Biochemist: The target is an HMA domain-containing protein from Porphyromonas macacae.

Target sequence: MEQKEFTVKGMMCEGCSGAVERVVSSLSGVQKARVILKEALLIVDYNPQTVSPESIARAVSDAGYEMIL

Starting nanobody, numbered sequentially along the chain: QVQLVESGGGLVQPGGSLRLSCAASGSIADYVITGWYRQAPGKQRELVAHIQDGVSTNYADSVKGRFTISRDNAKNTVYLQMNSLKPEDTAVYYCNEEVFVRDPLTGRIQREDDSWGQGTQVTVSS

Predicted starting complex, target first:
């Protein structure tokens, strides 16, 4: 398990952080995802052998936001 | 250690209301997220609602429009107002506090261990 923080742009609405958290948490290999809205950060606990930061970024992009690697 | 104390559970008829309270001892942290989770018999614990910075709220779809999470900073207490209760809301409700601290050497934000309350039973039955 690794814990990493990623910048996510575009979370400007109420509920945006919840949408990002839900889509990332649904990925296989992600144990927990939490957005710190004031920092525009996504904190993810994940298994790097099952899921990659690139896959997480794709899920965030599909939800309409931009994760910076 | 931070202690979380839940109260306000009980037995209520369908359509009724309850207000749960979660009193915290106050954490020293850069960010604190307080939430309510519930676990029905035979099911996994699920998020009901959480609140960040006293104003940023998120709800499970099953409770939107019926439940309201709020925070009283003076009392360091988080409330869950539950209206229009249904038998499906029957569960043990747990308060959770997630704490995040910025490492001054690296500048990175890290999650500390979660704190959980003991749970309060909510039963919705005619």
């Amino acid at each position: 398990m690794e814990q990493k923080e990623f910048t996510v742009k575009g979370m400007m609405c109420e509920g945006c952080s919840g949408a990002v958290e839900r889509v990332v948490s649904s990925l296989s290999g992600v144990q927990k995802a939490r957005v710190i809205l004031k920092e525009a950060l996504l904190i993810v606990d994940y298994n790097p052998q099952t899921v990659s930061p690139e896959s997480i970024a794709r899920a965030v992009s599909d939800a309409g936001y931009e994760m910076i690697l | 250690q931070v202690q979380l104390v839940e109260s306000g559970g009980g037995l209520v008829q369908p359509g009724g209301s309850l207000r749960l309270s979660c009193a915290a001892s106050g954490s020293i942290a850069d960010y604190v997220i307080t939430g309510w989770y519930r676990q029905a018999p035979g099911k996994q614990r699920e998020l009901v609602a959480h609140i960040q910075d006293g104003v940023s709220t998120n709800y499970a779809d099953s409770v939107k429009g019926r439940f309201t999470i709020s925070r009283d900073n003076a009392k360091n207490t988080v409330y869950l107002q539950m209206n229009s209760l249904k038998p499906e809301d029957t569960a043990v409700y747990y308060c959770n506090e997630e704490v995040f601290v910025r490492d001054p050497l690296t500048g990175r934000i890290q999650r500390e261990d979660d704190s959980w309350g003991q749970g309060t039973q909510v039963t919705v039955s005619s």

Structural biologist: Every structure, and every gain, loss or tie described here, is a computed estimate rather than a measurement.

Biochemist: The first step makes two replacements in the nanobody's CDR3, p.Ile109Val and p.Gln110Tyr. Ile109 lies against target Glu39, Leu41 and Ile43, with a backbone hydrogen bond to Glu5, while Gln110 grazes target Gln3. What happens?

Structural biologist: The pair scores about level with the start, which remains the reference, our best design so far. Val109 loses target Glu39 but keeps the backbone bond and both hydrophobic partners, perhaps all it needs. Tyr110 still only grazes target Gln3.

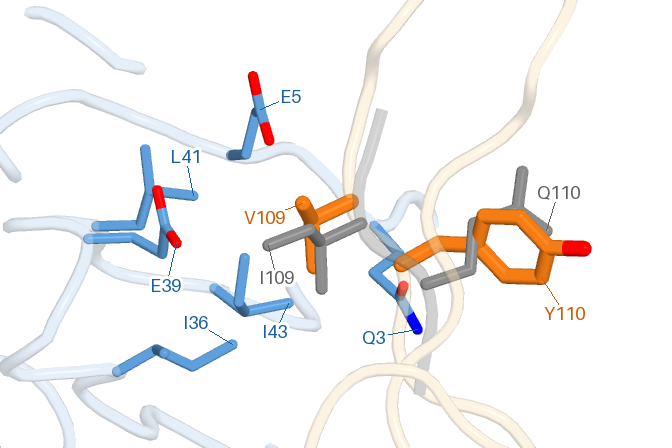
Replacements p.Ile109Val and p.Gln110Tyr near target Gln3, Glu39, Leu41 and Ile43, with old side chains gray, new ones orange and target residues blue. Here and below, any dashes link polar atoms that lie close in one sampled model; some don't hold up in repeat predictions, and the text doesn't count them.

Biochemist: Next come p.Asp53Val, p.Ile109Lys and p.Arg111Asn. Asp53, in CDR2, touches target Lys38. Arg111 bonds through its backbone to target Gln3 and forms a salt bridge with Asp45, but presses against the similarly charged Lys32.

Structural biologist: They are predicted to impair binding severely, and no reliable complex emerges. A charged lysine may suit target Leu41 and Ile43 poorly, though any of the three could be responsible.

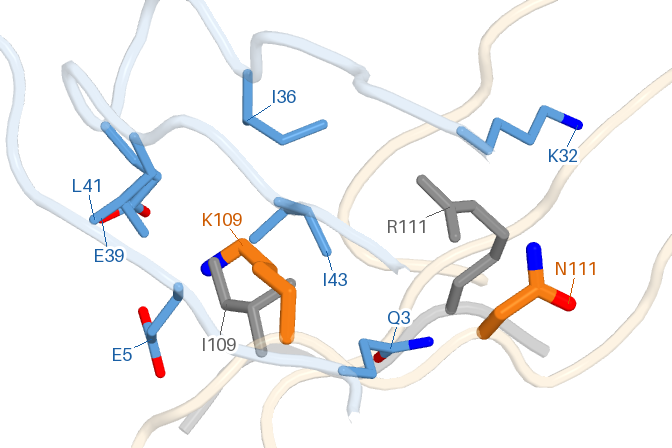
Replacements p.Arg111Asn and p.Ile109Lys, overlaid on the reference pose, near target Lys32, Leu41 and Ile43.

Biochemist: What about p.Tyr31Arg with p.Glu98Phe? Tyr31, in CDR1, contacts target Ile36, Lys38 and Glu39, hydrogen-bonding to the last. Glu98, in CDR3, makes salt bridges to target Lys32 and Arg34.

Structural biologist: The calculation strongly disfavors them and cannot place the nanobody with confidence. Phenylalanine cannot balance those positive charges, and arginine might be repelled by target Lys38.

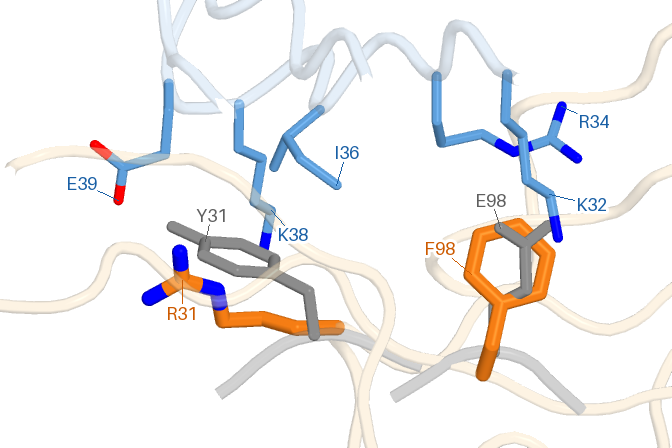
Replacements p.Tyr31Arg and p.Glu98Phe, overlaid on the reference pose, beside target Lys32, Arg34, Lys38 and Glu39.

Biochemist: And p.Glu98Leu with p.Phe100Val? Besides the salt-bridging glutamate, that changes a CDR3 ring resting on target Arg34, Ile36 and Ile43.

Structural biologist: It ranks far worse, with no dependable pose. The acid is gone again, and valine probably covers less of the hydrophobic surface on the target's strands.

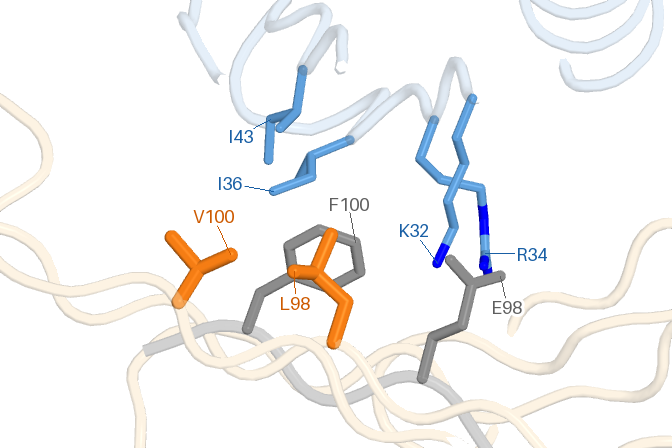
Replacements p.Phe100Val and p.Glu98Leu with target Lys32, Arg34, Ile36 and Ile43.

Biochemist: Now p.Tyr31Lys and p.Asp53His, at two positions that both touch target Lys38.

Structural biologist: This variant scores far below the reference, and its placement is uncertain. Adding a positive charge and removing a negative one beside that lysine could be costly, as could losing the tyrosine ring.

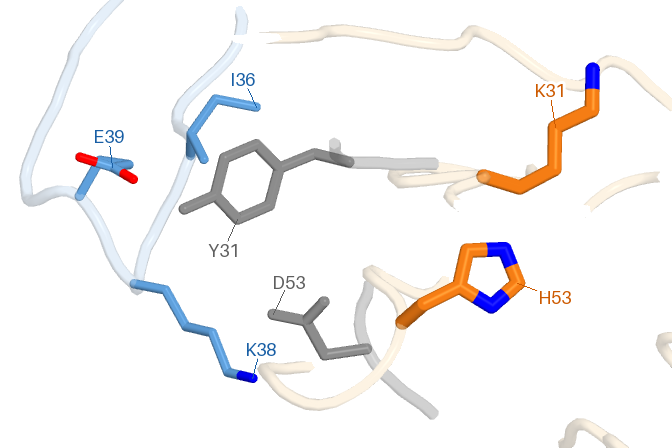
Replacements p.Tyr31Lys and p.Asp53His, overlaid on the reference pose, near target Ile36, Lys38 and Glu39.

Biochemist: Suppose we combine p.Asp53Ser, p.Ile109Val and p.Arg111Tyr. The old residues face target Lys38, the Leu41 and Ile43 patch, and Lys32 and Asp45, respectively.

Structural biologist: That is predicted to improve binding and becomes the reference. Ser53 hardly reaches target Lys38, Val109 holds the hydrophobic patch, and Tyr111 keeps the backbone bond to Gln3. The salt bridge to target Asp45 disappears, as do nanobody His50's hydrogen bonds to target Glu21 and Arg34. Relieving repulsion from target Lys32 may outweigh those losses, but no single replacement can take the credit.

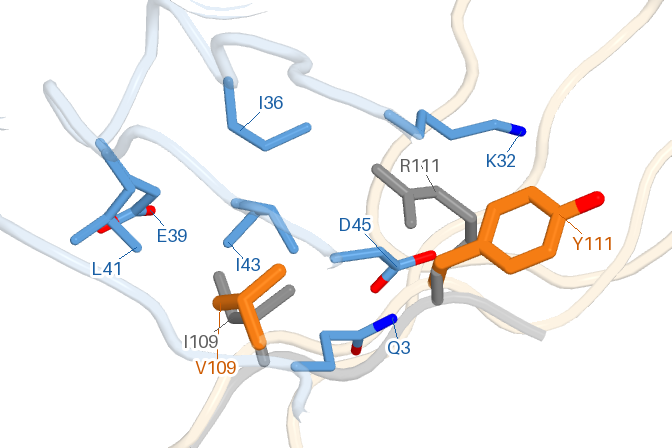
Replacements p.Ile109Val and p.Arg111Tyr among target Gln3, Lys32, Leu41, Ile43 and Asp45.

Biochemist: From there, how do p.Phe100Tyr and p.Tyr111Ile fare? Phe100 covers target Arg34, Ile36 and Ile43, and Tyr111 has its backbone bond to Gln3.

Structural biologist: They are computed to be unfavorable. Tyr100 keeps the same partners, but Ile111 loses the bond and only brushes target Lys32. A beta-branched residue may fit poorly there, or the added hydroxyl at 100 may be unwelcome.

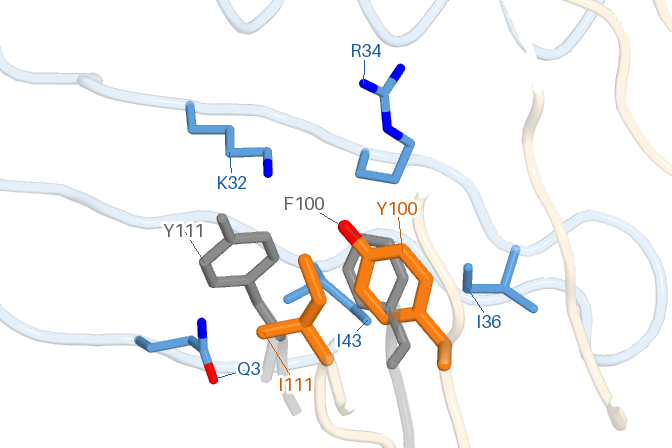
Replacements p.Phe100Tyr and p.Tyr111Ile near target Gln3, Lys32, Arg34, Ile36 and Ile43.

Biochemist: Take p.Glu98Tyr, p.Arg102Leu and p.Arg108Lys, all in CDR3. Glu98 pairs with target Lys32 and Arg34, Arg102 forms a salt bridge with target Glu39, and Arg108 leans on target Glu5.

Structural biologist: The set ranks far worse and yields no trustworthy complex. Removing charge pairs at two sites is a plausible cause. Each variant lacking Glu98 has fared this way, though always with other replacements present.

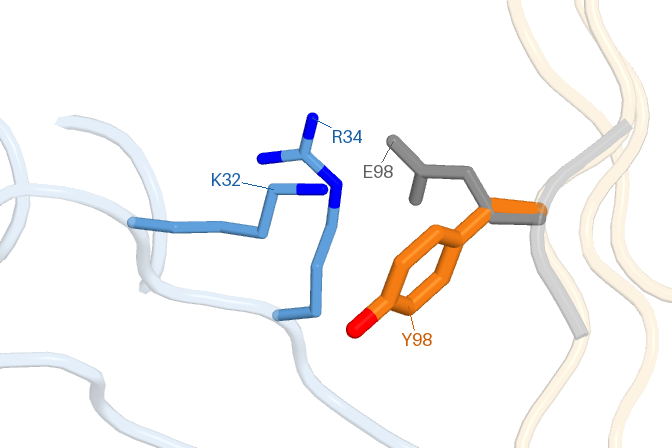
Replacement p.Glu98Tyr, overlaid on the reference pose, beside target Lys32 and Arg34.

Biochemist: What of p.Asn58Phe and p.Arg102Tyr? Asn58, in CDR2, meets a target helix, touching Gly18 and hydrogen-bonding to Arg22, while Arg102 pairs with target Glu39.

Structural biologist: They are strongly disfavored by the calculation, leaving the binding mode unresolved. Phenylalanine cannot reproduce the side-chain hydrogen bond, nor tyrosine the salt bridge, so both losses may matter.

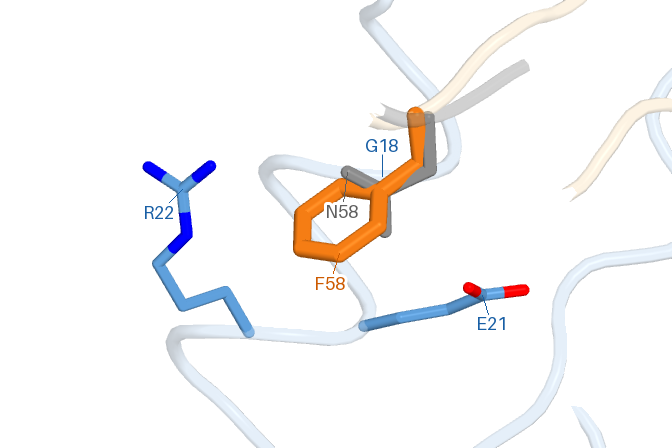
Replacement p.Asn58Phe near target Gly18, Glu21 and Arg22.

Biochemist: Then p.Gln52Glu, p.Gln110Arg and p.Tyr111Arg. Gln52, in CDR2, hydrogen-bonds to the backbone of target Val35 and Leu37. Gln110 skims target Gln3, and Tyr111 bonds to it.

Structural biologist: The result scores below the reference. Glu52 bonds to the backbone of target Leu37 and Lys38 instead, probably because a carboxylate cannot donate hydrogen bonds as an amide does. Arg110 adds no contact. Arg111 regains target Asp45 but again crowds Lys32, and nanobody Asn58 lets go of target Arg22.

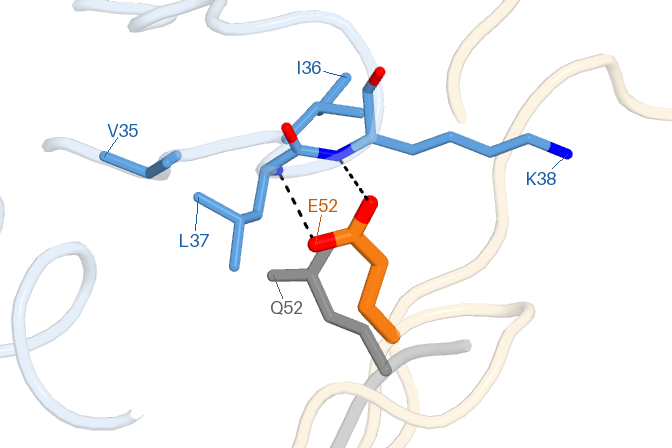
Replacement p.Gln52Glu alongside target Val35, Ile36, Leu37 and Lys38.

Biochemist: How about p.Ile33Tyr, p.Arg108Thr and p.Val109Ile? Ile33, in CDR1, sits against target Arg34, Arg108 against target Glu5, and Val109 against target Leu41 and Ile43.

Structural biologist: A large loss of binding is predicted, without a credible pose. The starting design accommodates Ile109, so I lean toward crowding by Tyr33 or the lost positive charge near target Glu5.

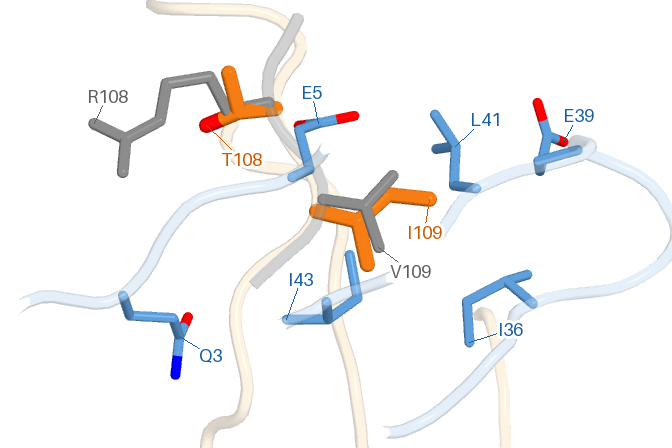
Replacements p.Val109Ile and p.Arg108Thr near target Glu5, Leu41 and Ile43.

Biochemist: Consider p.Val55Ala, p.Thr57Tyr and p.Val109Asn. In CDR2, Val55 touches target Leu37 and Thr57 shares a main-chain hydrogen bond with target Gly18. Val109 occupies the hydrophobic patch.

Structural biologist: These are computed to be highly unfavorable, and the docking is again uncertain. Asparagine, like lysine earlier, offers a polar group to a nonpolar surface, although the CDR2 replacements could also disturb the fit.

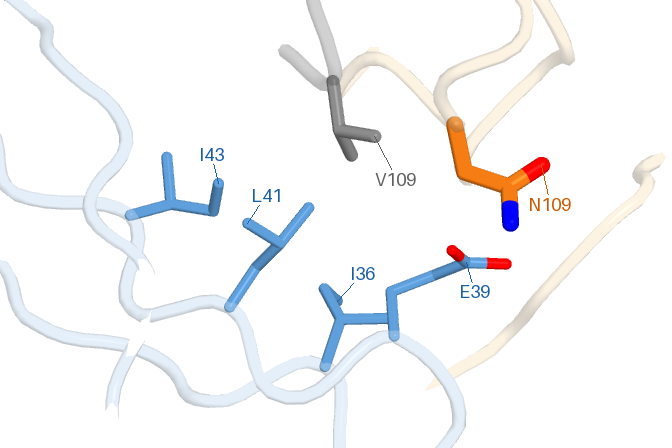
Replacement p.Val109Asn, overlaid on the reference pose, near target Ile36, Leu41 and Ile43.

Biochemist: And p.Ile28Ser with p.Gln110Tyr? Ile28, in CDR1, has no lasting contact with the target, and Gln110 only skims target Gln3.

Structural biologist: This ranks better and becomes the reference. Ser28 stays clear of the target and Tyr110 remains marginal, so their contacts don't explain the gain. Tyr110 also appears in the neutral first step, but on a different background.

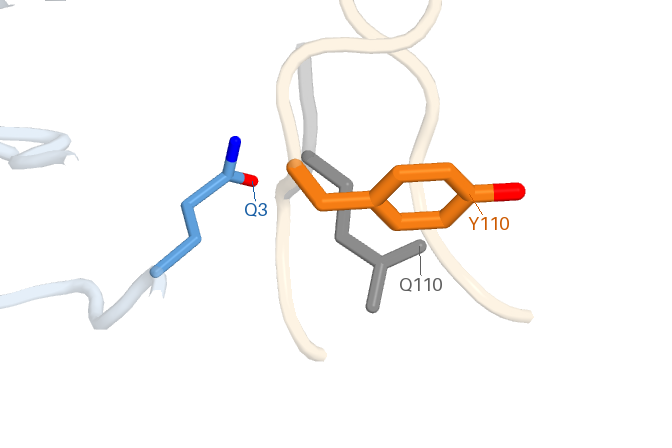
Replacement p.Gln110Tyr beside target Gln3.

Biochemist: Next are p.Thr34Ser, p.Val109Ile and p.Tyr111Arg. The nanobody's Thr34, in CDR1, makes no consistent contact. Val109 lies on target Leu41 and Ile43 with a backbone bond to Glu5, and Tyr111 now hydrogen-bonds to target Lys32 as well as Gln3.

Structural biologist: They score far below the reference. Ser34 stays out of contact, Ile109 reaches target Glu39, and Arg111 recovers Asp45. However, the hydrogen bond to target Lys32 gives way to neighboring positive charges, and nanobody Gln52 and Val55 lose their packing against target Leu37. Either might contribute.

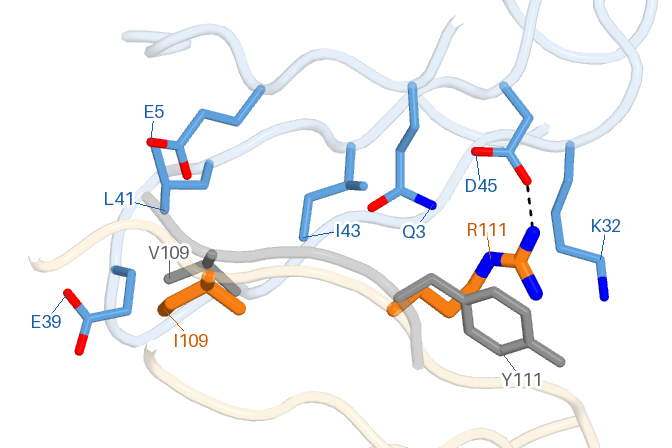
Replacements p.Val109Ile and p.Tyr111Arg with target Lys32, Glu39, Leu41, Ile43 and Asp45.

Biochemist: What if p.Val109Ile and p.Tyr111Arg come with p.Asn58Leu instead? Asn58 currently hydrogen-bonds to target Arg22.

Structural biologist: That also ranks far worse. Leu58 merely touches target Gly18, Ile109 gains Glu39 but loses Ile43, and Arg111 pairs with Asp45. The shared CDR3 replacements are the natural suspects. No charge conflict with target Lys32 shows up this time, so repulsion alone seems an incomplete explanation.

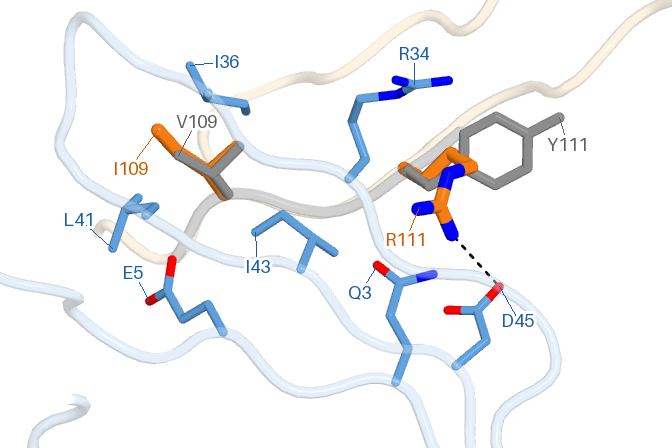
Replacements p.Val109Ile and p.Tyr111Arg near target Gln3, Leu41, Ile43 and Asp45.

Biochemist: Now p.Thr34Ser with p.Val99Arg and p.Pro104Ser, the latter two in CDR3. None of the old residues keeps regular contact with the target.

Structural biologist: The calculation favors them, and all three enter the reference. The new residues don't engage the target either. Nanobody Lys64 no longer sits close to target Arg22, which may ease repulsion, while nanobody His50 loses contact with target Arg34. The effect is presumably indirect, and it suggests Ser34 is not the main cause of the earlier drop.

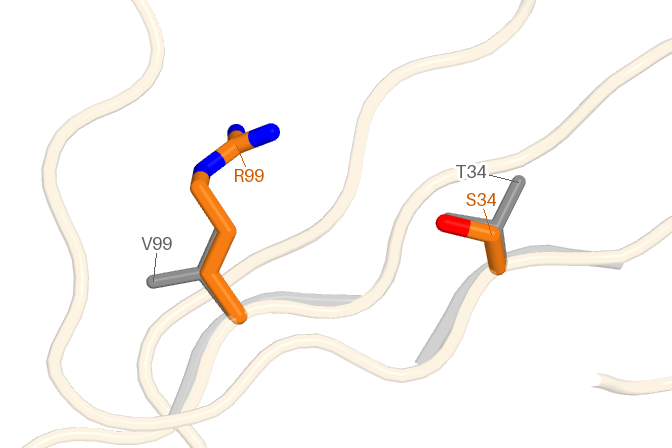
Replacements p.Thr34Ser and p.Val99Arg, with no target residue near enough to show.

Biochemist: What do p.Val101Tyr and p.Glu112Ser do? Both positions are in CDR3, with no stable target contact.

Structural biologist: They are predicted to improve binding and are carried forward. Neither new residue settles against the target, so contacts offer no explanation, though loop shape might.

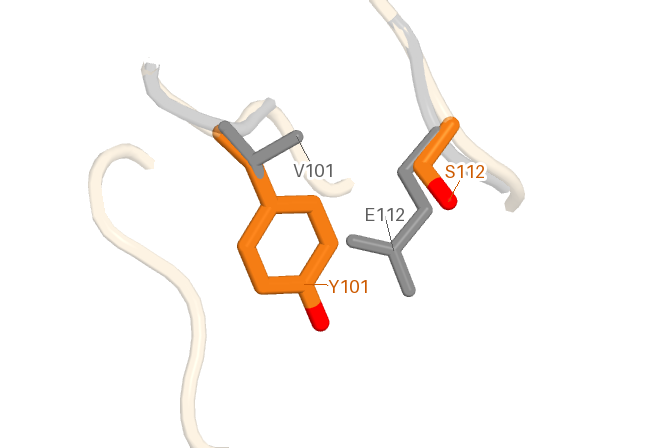
Replacements p.Val101Tyr and p.Glu112Ser, with no target residue in drawing range.

Biochemist: Which design is best overall?

Structural biologist: That one, which ranks far better than the start and has a confidently predicted interface. It carries p.Ile28Ser, p.Thr34Ser, p.Asp53Ser, p.Val99Arg, p.Val101Tyr, p.Pro104Ser, p.Ile109Val, p.Gln110Tyr, p.Arg111Tyr and p.Glu112Ser.

Final sequence: QVQLVESGGGLVQPGGSLRLSCAASGSSADYVISGWYRQAPGKQRELVAHIQSGVSTNYADSVKGRFTISRDNAKNTVYLQMNSLKPEDTAVYYCNEERFYRDSLTGRVYYSDDSWGQGTQVTVSS

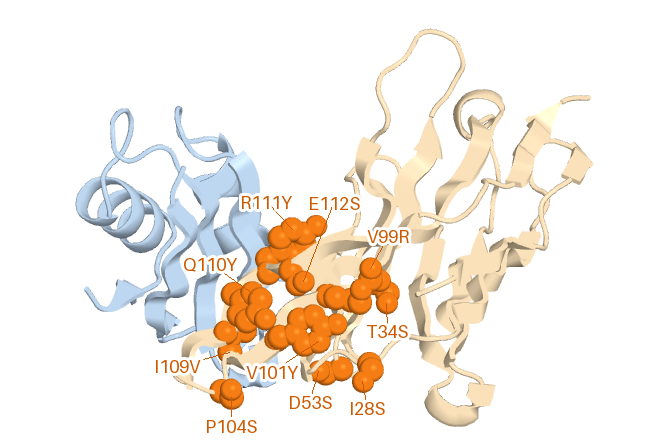
The whole final complex, with the target pale blue, the nanobody pale orange and side chains differing from the start as orange spheres.

Biochemist: So what does this target want from a binder?

Structural biologist: The predictions favor hydrophobic cover for the target's Ile36, Leu41 and Ile43, supplied by the nanobody's aromatic Tyr31 and Phe100 and aliphatic Ile33 and Val109. Around that, they favor complementary charges: Glu98 for target Lys32 and Arg34, Arg102 for target Glu39, and Arg108 near target Glu5.

In CDR2, they favor amides, with Gln52 bonding to the backbone of target Val35 and Leu37, and Asn58 to target Arg22. In CDR3, Val109 and Tyr111 make backbone bonds to target Glu5 and Gln3, and neutral tyrosine beside target Lys32 appears preferable to arginine, even without the Asp45 salt bridge. Positions outside the interface can help too.

The calculations argue against losing the charges at nanobody positions 98 and 102, placing a positive residue at 31 or a polar one at 109, and swapping Asn58 for a hydrophobic side chain. Since every step combines replacements, each of these preferences remains an inference.